# Tuning a nanobody against Phenylacetic acid degradation b

The target is Phenylacetic acid degradation b, from candidate division KSB1 bacterium.

Target sequence: MATQQIYEVFARKTHEEALVHVGSVNAPNDELAKVYAWTAYDEETWVEMCVVCRREIIPVLNPVEKPIWGN

Starting nanobody, numbered sequentially along the chain: DVQLVESGGGLVNPGGSLRLSCAASGRTSSIHNIGWFRQAPGKEREFVVAIKLRRSPDDAVSLEGRFTISRDNAKNTVYLQINSLRPEDTAVYYCASLTIVLDEATGSLVVILYWGQGTLVTVSS

Modelled complex:
Amino acid sequence: MATQQIYEVFARKTHEEALVHVGSVNAPNDELAKVYAWTAYDEETWVEMCVVCRREIIPVLNPVEKPIWGN
Amino acid sequence: DVQLVESGGGLVNPGGSLRLSCAASGRTSSIHNIGWFRQAPGKEREFVVAIKLRRSPDDAVSLEGRFTISRDNAKNTVYLQINSLRPEDTAVYYCASLTIVLDEATGSLVVILYWGQGTLVTVSS
């Protein structure tokens, strides 16, 4: 089994909207992450969808009860 | 479980066309998408085209316009049409099925992917 990575999925329904977070997928690489996101988040008609590997996201505040600066 | 059998590969001249078939069997009613990937020697497997089976009309996305996908529900078969073949299209072509399931332990959606064994396409140089 290839190492799975978490990808965050962003999408929008109209060209006038900003991209919003709609969910996540686990995938072993970028190619499959795109296919998985396109497959899984199918309840709306999207005009744009993208994914970002969570490892590429730079934390500003860590998810704790009191925010701590991300490193 | 899902079983996928590809066919239709072979040797073709540049500029020609080829139609690949993917016959699905087993628990086919659970399949959300069927797609095609390819792997050239020394390269990673790459996405070519996919079709959503639960949309009406069918919704598909492809790497390039030269690749088109269609289905025959009566035969549980999906077809990849490759036009304007180039030597760079030489690869083993894999059919894949994608099923979405809920992981009840985590509450997360999980994609289950089944691969076929592949069919070789060779475009003469």

Nothing here is measured: all structures and effects on binding are computed predictions.

## 1. Pro57 and Asp58

The first mutant changes the binder's proline 57 to threonine and aspartate 58 to phenylalanine. Neither original CDR2 residue has a lasting contact with the target.

Predicted affinity following these substitutions turns out higher, and this becomes the working design. The binder repositions, with Phe58 lying against the target's helical Lys34, Val35 and Trp38, while Thr57 only grazes Trp38. An aromatic ring plausibly suits this largely nonpolar surface better than a carboxylate, though the substitutions share the credit.

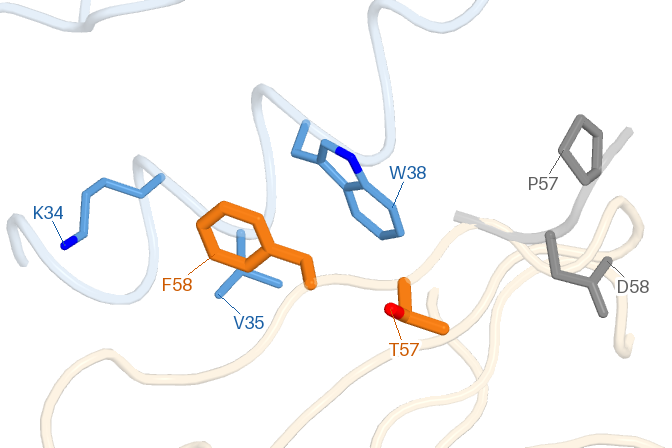
Proline 57 to threonine and aspartate 58 to phenylalanine near target Lys34, Val35 and Trp38, with the old binder overlaid on the new pose (old side chains gray, new orange, target blue). Dashes in these pictures mark polar contacts in a single prediction; only those that persist from model to model count as bonds in the text.

## 2. Ser56 and Leu109

Serine 56 to phenylalanine is paired with leucine 109 to valine. Ser56 brushes target Trp38. Leu109, in CDR3, pairs its backbone with target Ser24 and Asn26 and rests against Ala40 and Tyr41.

Introduced into the working design, the pair produces a predicted loss in binding. Val109 keeps those contacts and adds target Val25, but Phe56 gains nothing. Binder Lys52 loses its salt bridge to target Asp42, a possible cost of either substitution.

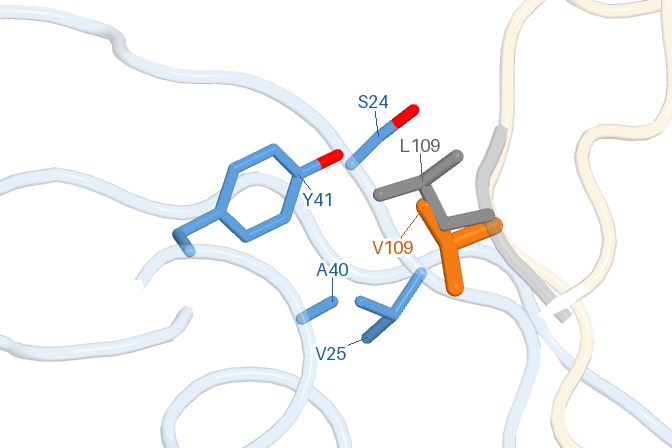
Leucine 109 to valine, with target Ser24, Val25, Ala40 and Tyr41.

## 3. Leu109

This mutant changes only leucine 109 to arginine, replacing the side chain beside target Ala40 and Tyr41.

It seems that arginine is favorable to modelled binding, and it joins the working design. Arg109 preserves leucine's contacts, hydrogen-bonds to the backbone of target Ala40 and forms a salt bridge with Glu43. Its long stem probably stands in for leucine while its charged tip reaches new partners.

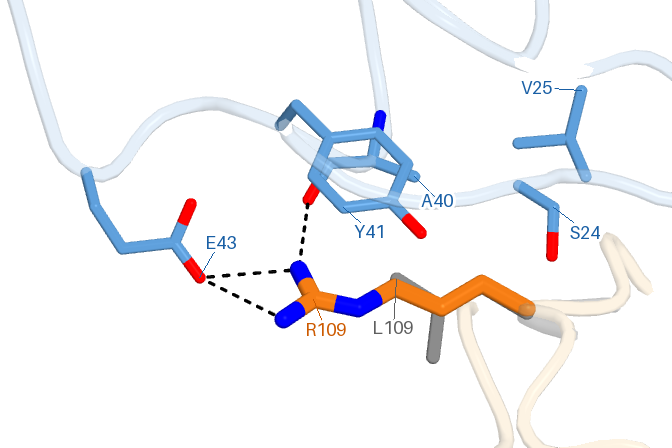
Leucine 109 to arginine, with target Ser24, Val25, Ala40, Tyr41 and Glu43.

## 4. Ser56 and Leu113

Serine 56 to leucine comes with leucine 113 to glycine. The original residues lightly touch target Trp38 and Tyr36, respectively.

This mutant is predicted to bind far more loosely than the working design. Leu56 still only skims Trp38, and Gly113 loses touch with the target. So small a contact change hardly explains the drop; glycine may make CDR3 floppier.

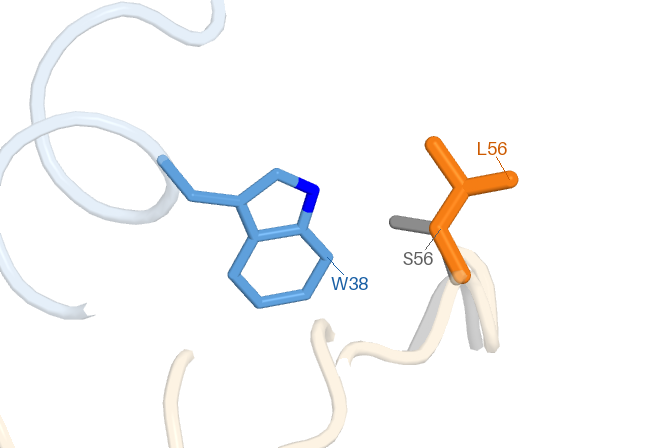
Serine 56 to leucine, with target Trp38.

## 5. Phe58 and Arg109

Phenylalanine 58 to aspartate and arginine 109 to leucine restore the starting residues. Phe58 covers target Lys34, Val35 and Trp38, while Arg109 reaches Ala40 and Glu43.

Computed affinity following these reversions turns out much lower. Asp58 makes no stable contact, and Leu109 lacks the salt bridge and the hydrogen bond to Ala40. Thr57 is still present, so it appears unable to sustain the earlier gains alone.

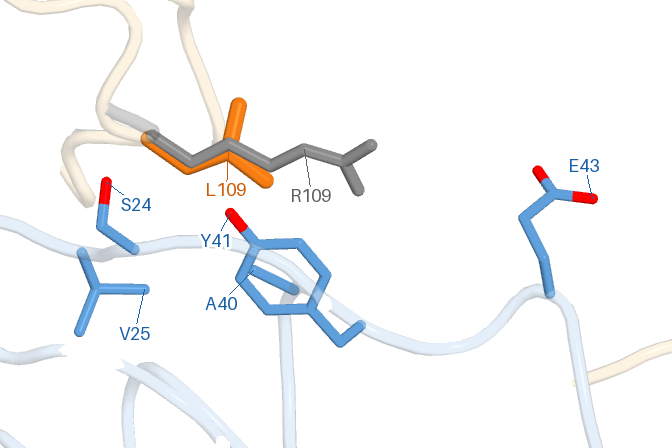
Arginine 109 to leucine, with target Ser24, Val25, Ala40, Tyr41 and Glu43.

## 6. Leu113

Leucine 113 to phenylalanine alters a CDR3 residue in marginal contact with target Tyr36.

In the working design, this substitution produces a loss in predicted binding. Phe113 sits more fully against Tyr36, so the contacts do not explain the result. More contact need not mean a better fit.

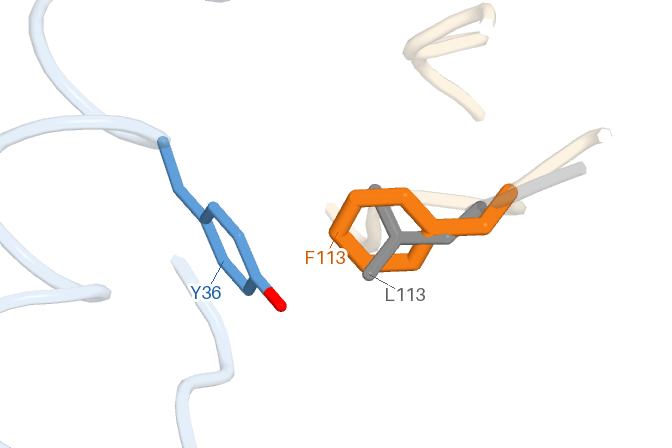
Leucine 113 to phenylalanine, with target Tyr36.

## 7. Phe58 and Arg109

Phenylalanine 58 to asparagine accompanies arginine 109 to phenylalanine. The old residues engage the target's Lys34, Val35 and Trp38 patch and its Ala40, Tyr41 and Glu43 site, respectively.

The combination appears unfavorable to modelled binding. Asn58 leaves the helix, while Phe109 lies against Ala40 and Tyr41 but cannot form arginine's polar side-chain bonds. Both losses probably contribute.

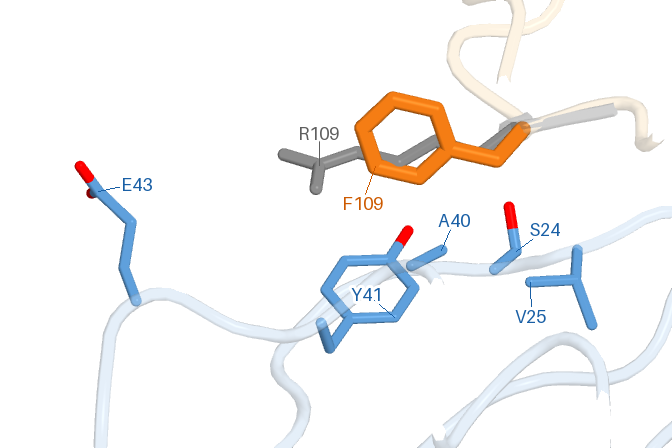
Arginine 109 to phenylalanine, with target Ser24, Val25, Ala40, Tyr41 and Glu43.

## 8. Ser56 and Ser108

This mutant changes serine 56 to valine and serine 108 to glutamine. Ser56 grazes target Trp38, and Ser108, in CDR3, hydrogen-bonds along the target strand at Ser24, Val25 and Asn26.

The mutant is predicted to be on par with the working design, which stays unchanged. Val56 remains peripheral, Gln108 only brushes the strand, and binder Arg109 loses its backbone pairing. Closer contact between binder Leu113 and target Tyr36 may compensate.

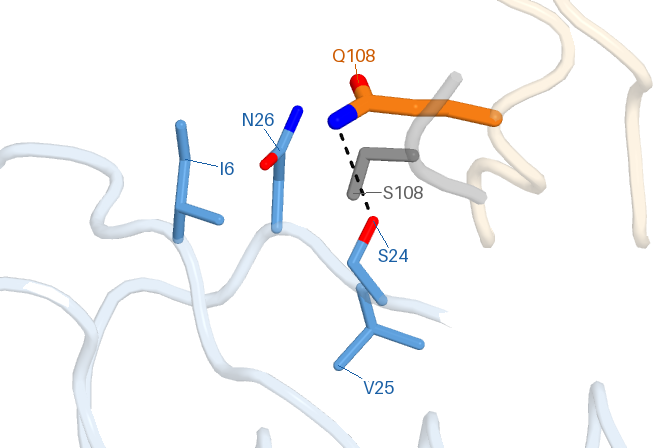
Serine 108 to glutamine, with target Ile6, Ser24, Val25 and Asn26.

## 9. Lys52 and Arg109

Lysine 52 to arginine is combined with arginine 109 to serine. Lys52, in CDR2, touches target Trp38 and Thr39, hydrogen-bonds to the Trp38 backbone and pairs with Asp42. Arg109 pairs with target Glu43.

Predicted affinity following these substitutions turns out lower. Arg52 keeps the hydrogen bond but not the salt bridge. Ser109 hydrogen-bonds to target Tyr41 but is too short for Glu43, and binder Phe58 leaves its patch. Any of these losses could matter.

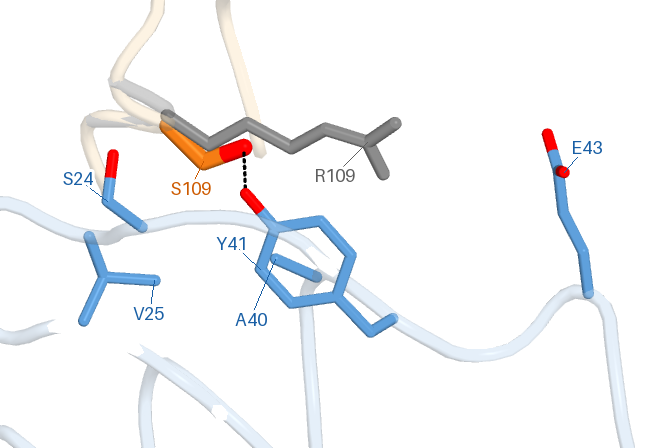
Arginine 109 to serine, with target Ser24, Val25, Ala40, Tyr41 and Glu43.

## 10. Ser108 and Val111

Serine 108 to asparagine comes with valine 111 to tyrosine. Ser108 bonds to the target strand, and Val111 leans on target Tyr36.

Introduced into the working design, they produce no net change in computed binding and are not kept. The pose moves, Asn108 disengages, and binder Phe58 loses target Lys34 and Val35. The larger Tyr111 spans target Val25 and Tyr36, perhaps offsetting those losses.

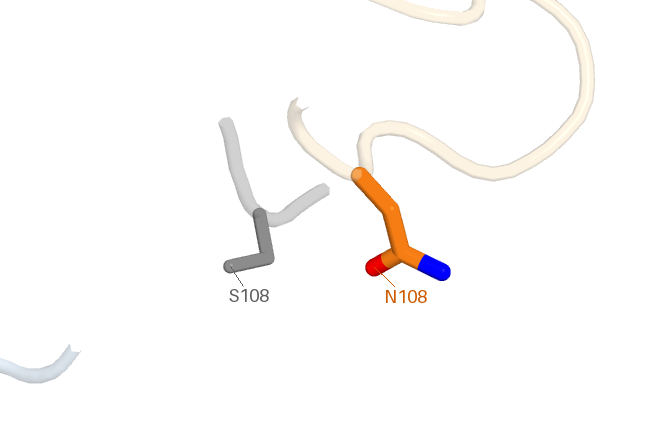
Serine 108 to asparagine, with the old binder overlaid on the new pose and no target residue near enough to draw.

## 11. Ser108

Serine 108 to valine replaces the residue hydrogen-bonded to target Ser24, Val25 and Asn26.

It seems that valine is inconsequential for predicted binding, so serine stays. Val108 trades the hydrogen bonds for close contact with the same residues and target Ile6. Alongside the glutamine and asparagine mutants, this suggests that serine's bonds are dispensable.

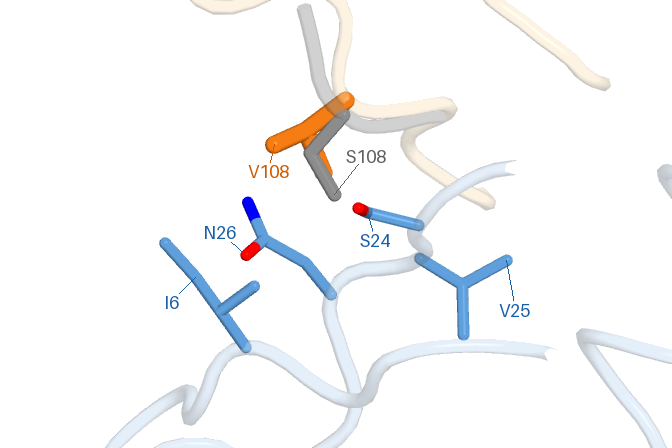
Serine 108 to valine, with target Ile6, Ser24, Val25 and Asn26.

## 12. Ser56 and Arg109

Serine 56 to leucine is paired with arginine 109 to tryptophan. Ser56 skims target Trp38, while Arg109 engages Ala40, Tyr41 and Glu43.

The model rates this mutant as likely looser than the working design. Leu56 adds no contact. Trp109 keeps the backbone pairing and nonpolar contacts but loses the salt bridge and the hydrogen bond to Ala40, which bulk probably cannot replace.

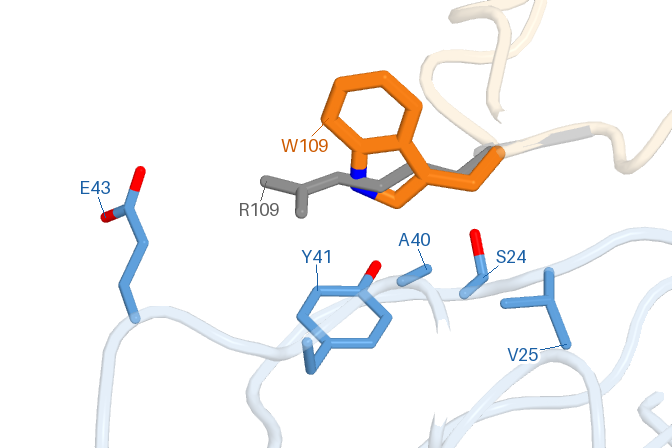
Arginine 109 to tryptophan, with target Ser24, Val25, Ala40, Tyr41 and Glu43.

## 13. Arg109

Arginine 109 to lysine keeps the positive charge at the position that pairs with target Glu43 and touches Ala40 and Tyr41.

Modelled affinity following this substitution turns out lower. Lys109 retains only the hydrogen bond to the Ala40 backbone, losing even the pairing with the target strand. Charge alone seems insufficient; arginine's longer reach and flat, branched tip probably let it serve several partners at once.

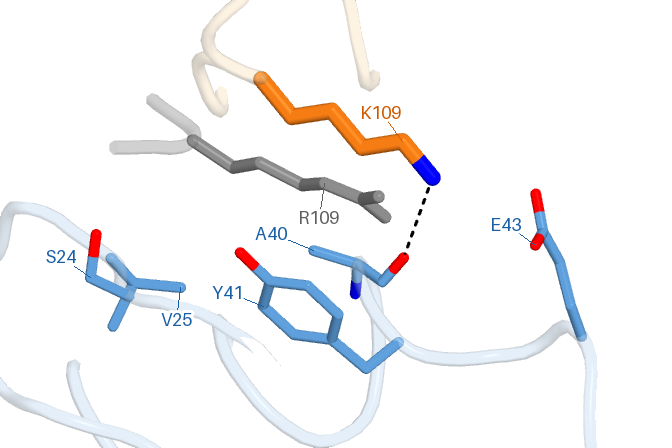
Arginine 109 to lysine, with target Ser24, Val25, Ala40, Tyr41 and Glu43.

## 14. Phe58 and Asp103

This mutant changes phenylalanine 58 to valine and aspartate 103 to arginine. Phe58 covers target Lys34, Val35 and Trp38; Asp103, in CDR3, just reaches target Asn26.

Introduced into the working design, the pair produces a large predicted loss in binding. The binder shifts, and Arg103 forms salt bridges with target Asp42 and Glu43, but Val58 has no lasting contact. Valine may be too small for the patch, although Arg103 could also be drawing the binder into a poorer pose.

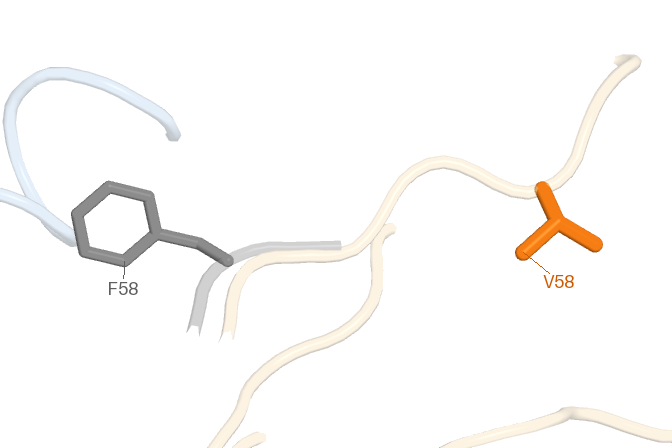
Phenylalanine 58 to valine, with the old binder overlaid on the new pose and no target residue near enough to draw.

## 15. Asn33

Asparagine 33 to alanine shortens a CDR1 residue that rests against target Thr39.

This substitution appears unfavorable to computed binding. Ala33 scarcely reaches Thr39, and binder Phe58 loses its patch. Asn33 may help seat the binder so that the ring can meet the helix.

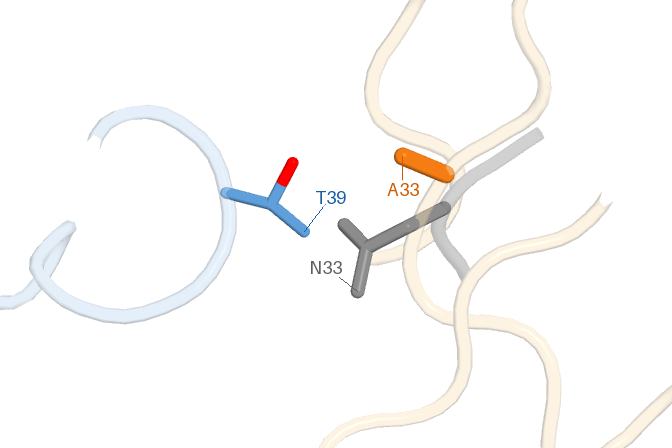
Asparagine 33 to alanine, with target Thr39.

## 16. Lys52

Lysine 52 to isoleucine replaces the residue touching target Trp38 and Thr39 and forming a salt bridge with Asp42.

This mutant is predicted to be far looser than the working design. The model finds no reliable binding arrangement, so new contacts cannot be read. A branched, nonpolar side chain may fit poorly beside the target's exposed backbone and Asp42.

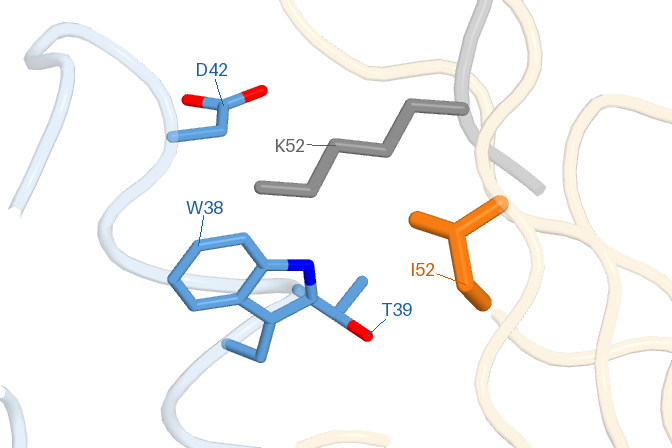
Lysine 52 to isoleucine, with target Trp38, Thr39 and Asp42.

## 17. Gly107

Glycine 107 to threonine adds a side chain where CDR3 passes lightly by target Ser24.

Predicted affinity following this substitution turns out much lower. Thr107 makes the same faint contact, yet binder Phe58 comes away from the helix. Glycine may permit a backbone turn that threonine resists, disturbing how the whole binder sits.

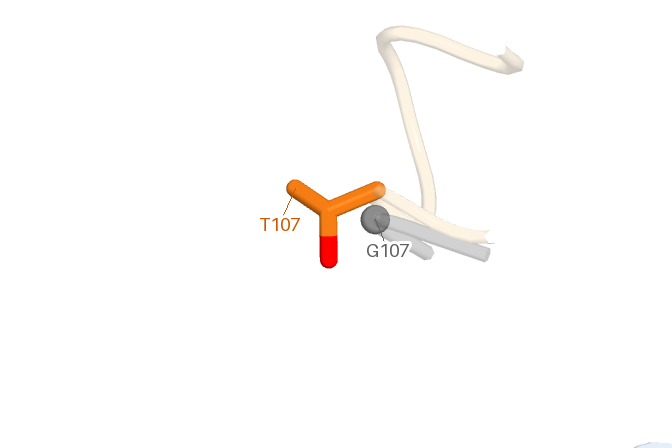
Glycine 107 to threonine, with no target residue near enough to draw.

## 18. Lys52 and Ile100

Lysine 52 to asparagine comes with isoleucine 100 to valine. Lys52 engages target Trp38, Thr39 and Asp42, while Ile100, in CDR3, rests against Thr39 and Ala40.

Introduced into the working design, the pair produces a predicted gain in binding and is kept. Asn52 touches only Trp38, and Val100 preserves isoleucine's contacts. Binder Arg54 now hydrogen-bonds to the backbone of target Asp42, and Leu113 settles against target Tyr36. Smaller side chains may allow a closer fit, though neither substitution is tested alone. The Lys52 salt bridge is apparently not essential.

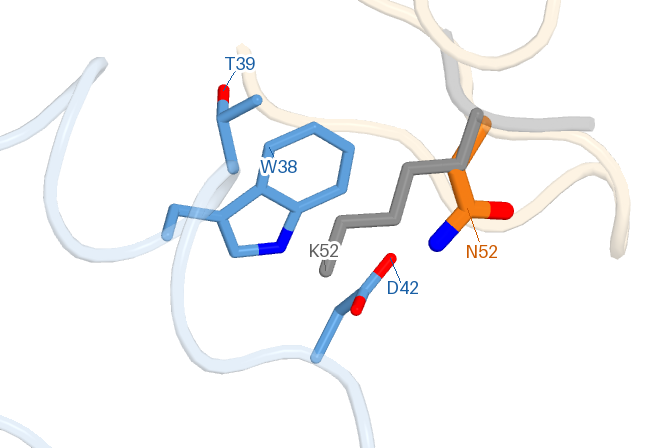
Lysine 52 to asparagine, with target Trp38, Thr39 and Asp42.

## What this target wants

The best design carries Asn52, Thr57, Phe58, Val100 and Arg109. It is predicted to bind far better than the starting nanobody, with moderate confidence in the modelled interface.

Final sequence: DVQLVESGGGLVNPGGSLRLSCAASGRTSSIHNIGWFRQAPGKEREFVVAINLRRSTFDAVSLEGRFTISRDNAKNTVYLQINSLRPEDTAVYYCASLTVVLDEATGSRVVILYWGQGTLVTVSS

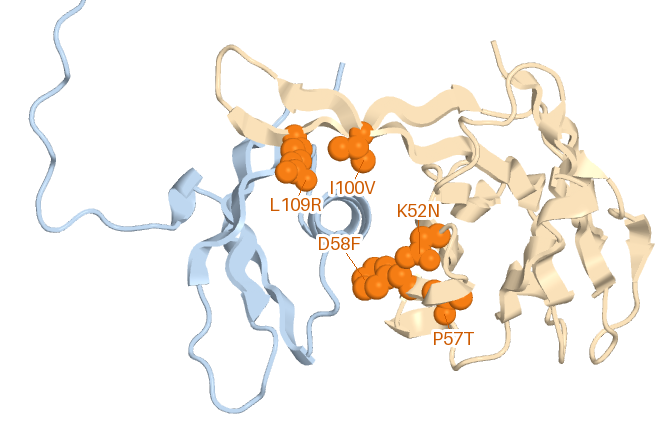
The final complex, with the target pale blue, the binder pale orange and side chains that differ from the start as orange spheres.

The predictions favor an aromatic ring at binder position 58, against target Lys34, Val35 and Trp38, though it is never varied alone. The clearest preference is arginine at 109, which pairs its backbone with the target strand, lies against Ala40 and Tyr41 and reaches Glu43. Neither leucine nor lysine matches it.

Around these anchors, the predictions favor Asn33 beside target Thr39, glycine at 107 and leucine at 113 beside target Tyr36. A small polar residue at 52 works together with valine at 100. Position 108 is tolerant, and larger residues at 56 show no benefit.

They disfavor isoleucine at 52, alanine at 33, threonine at 107, phenylalanine at 113 and combinations that put a smaller residue at 58. An added salt bridge or extra contact is no guarantee of a predicted gain, especially if an anchor is lost along the way.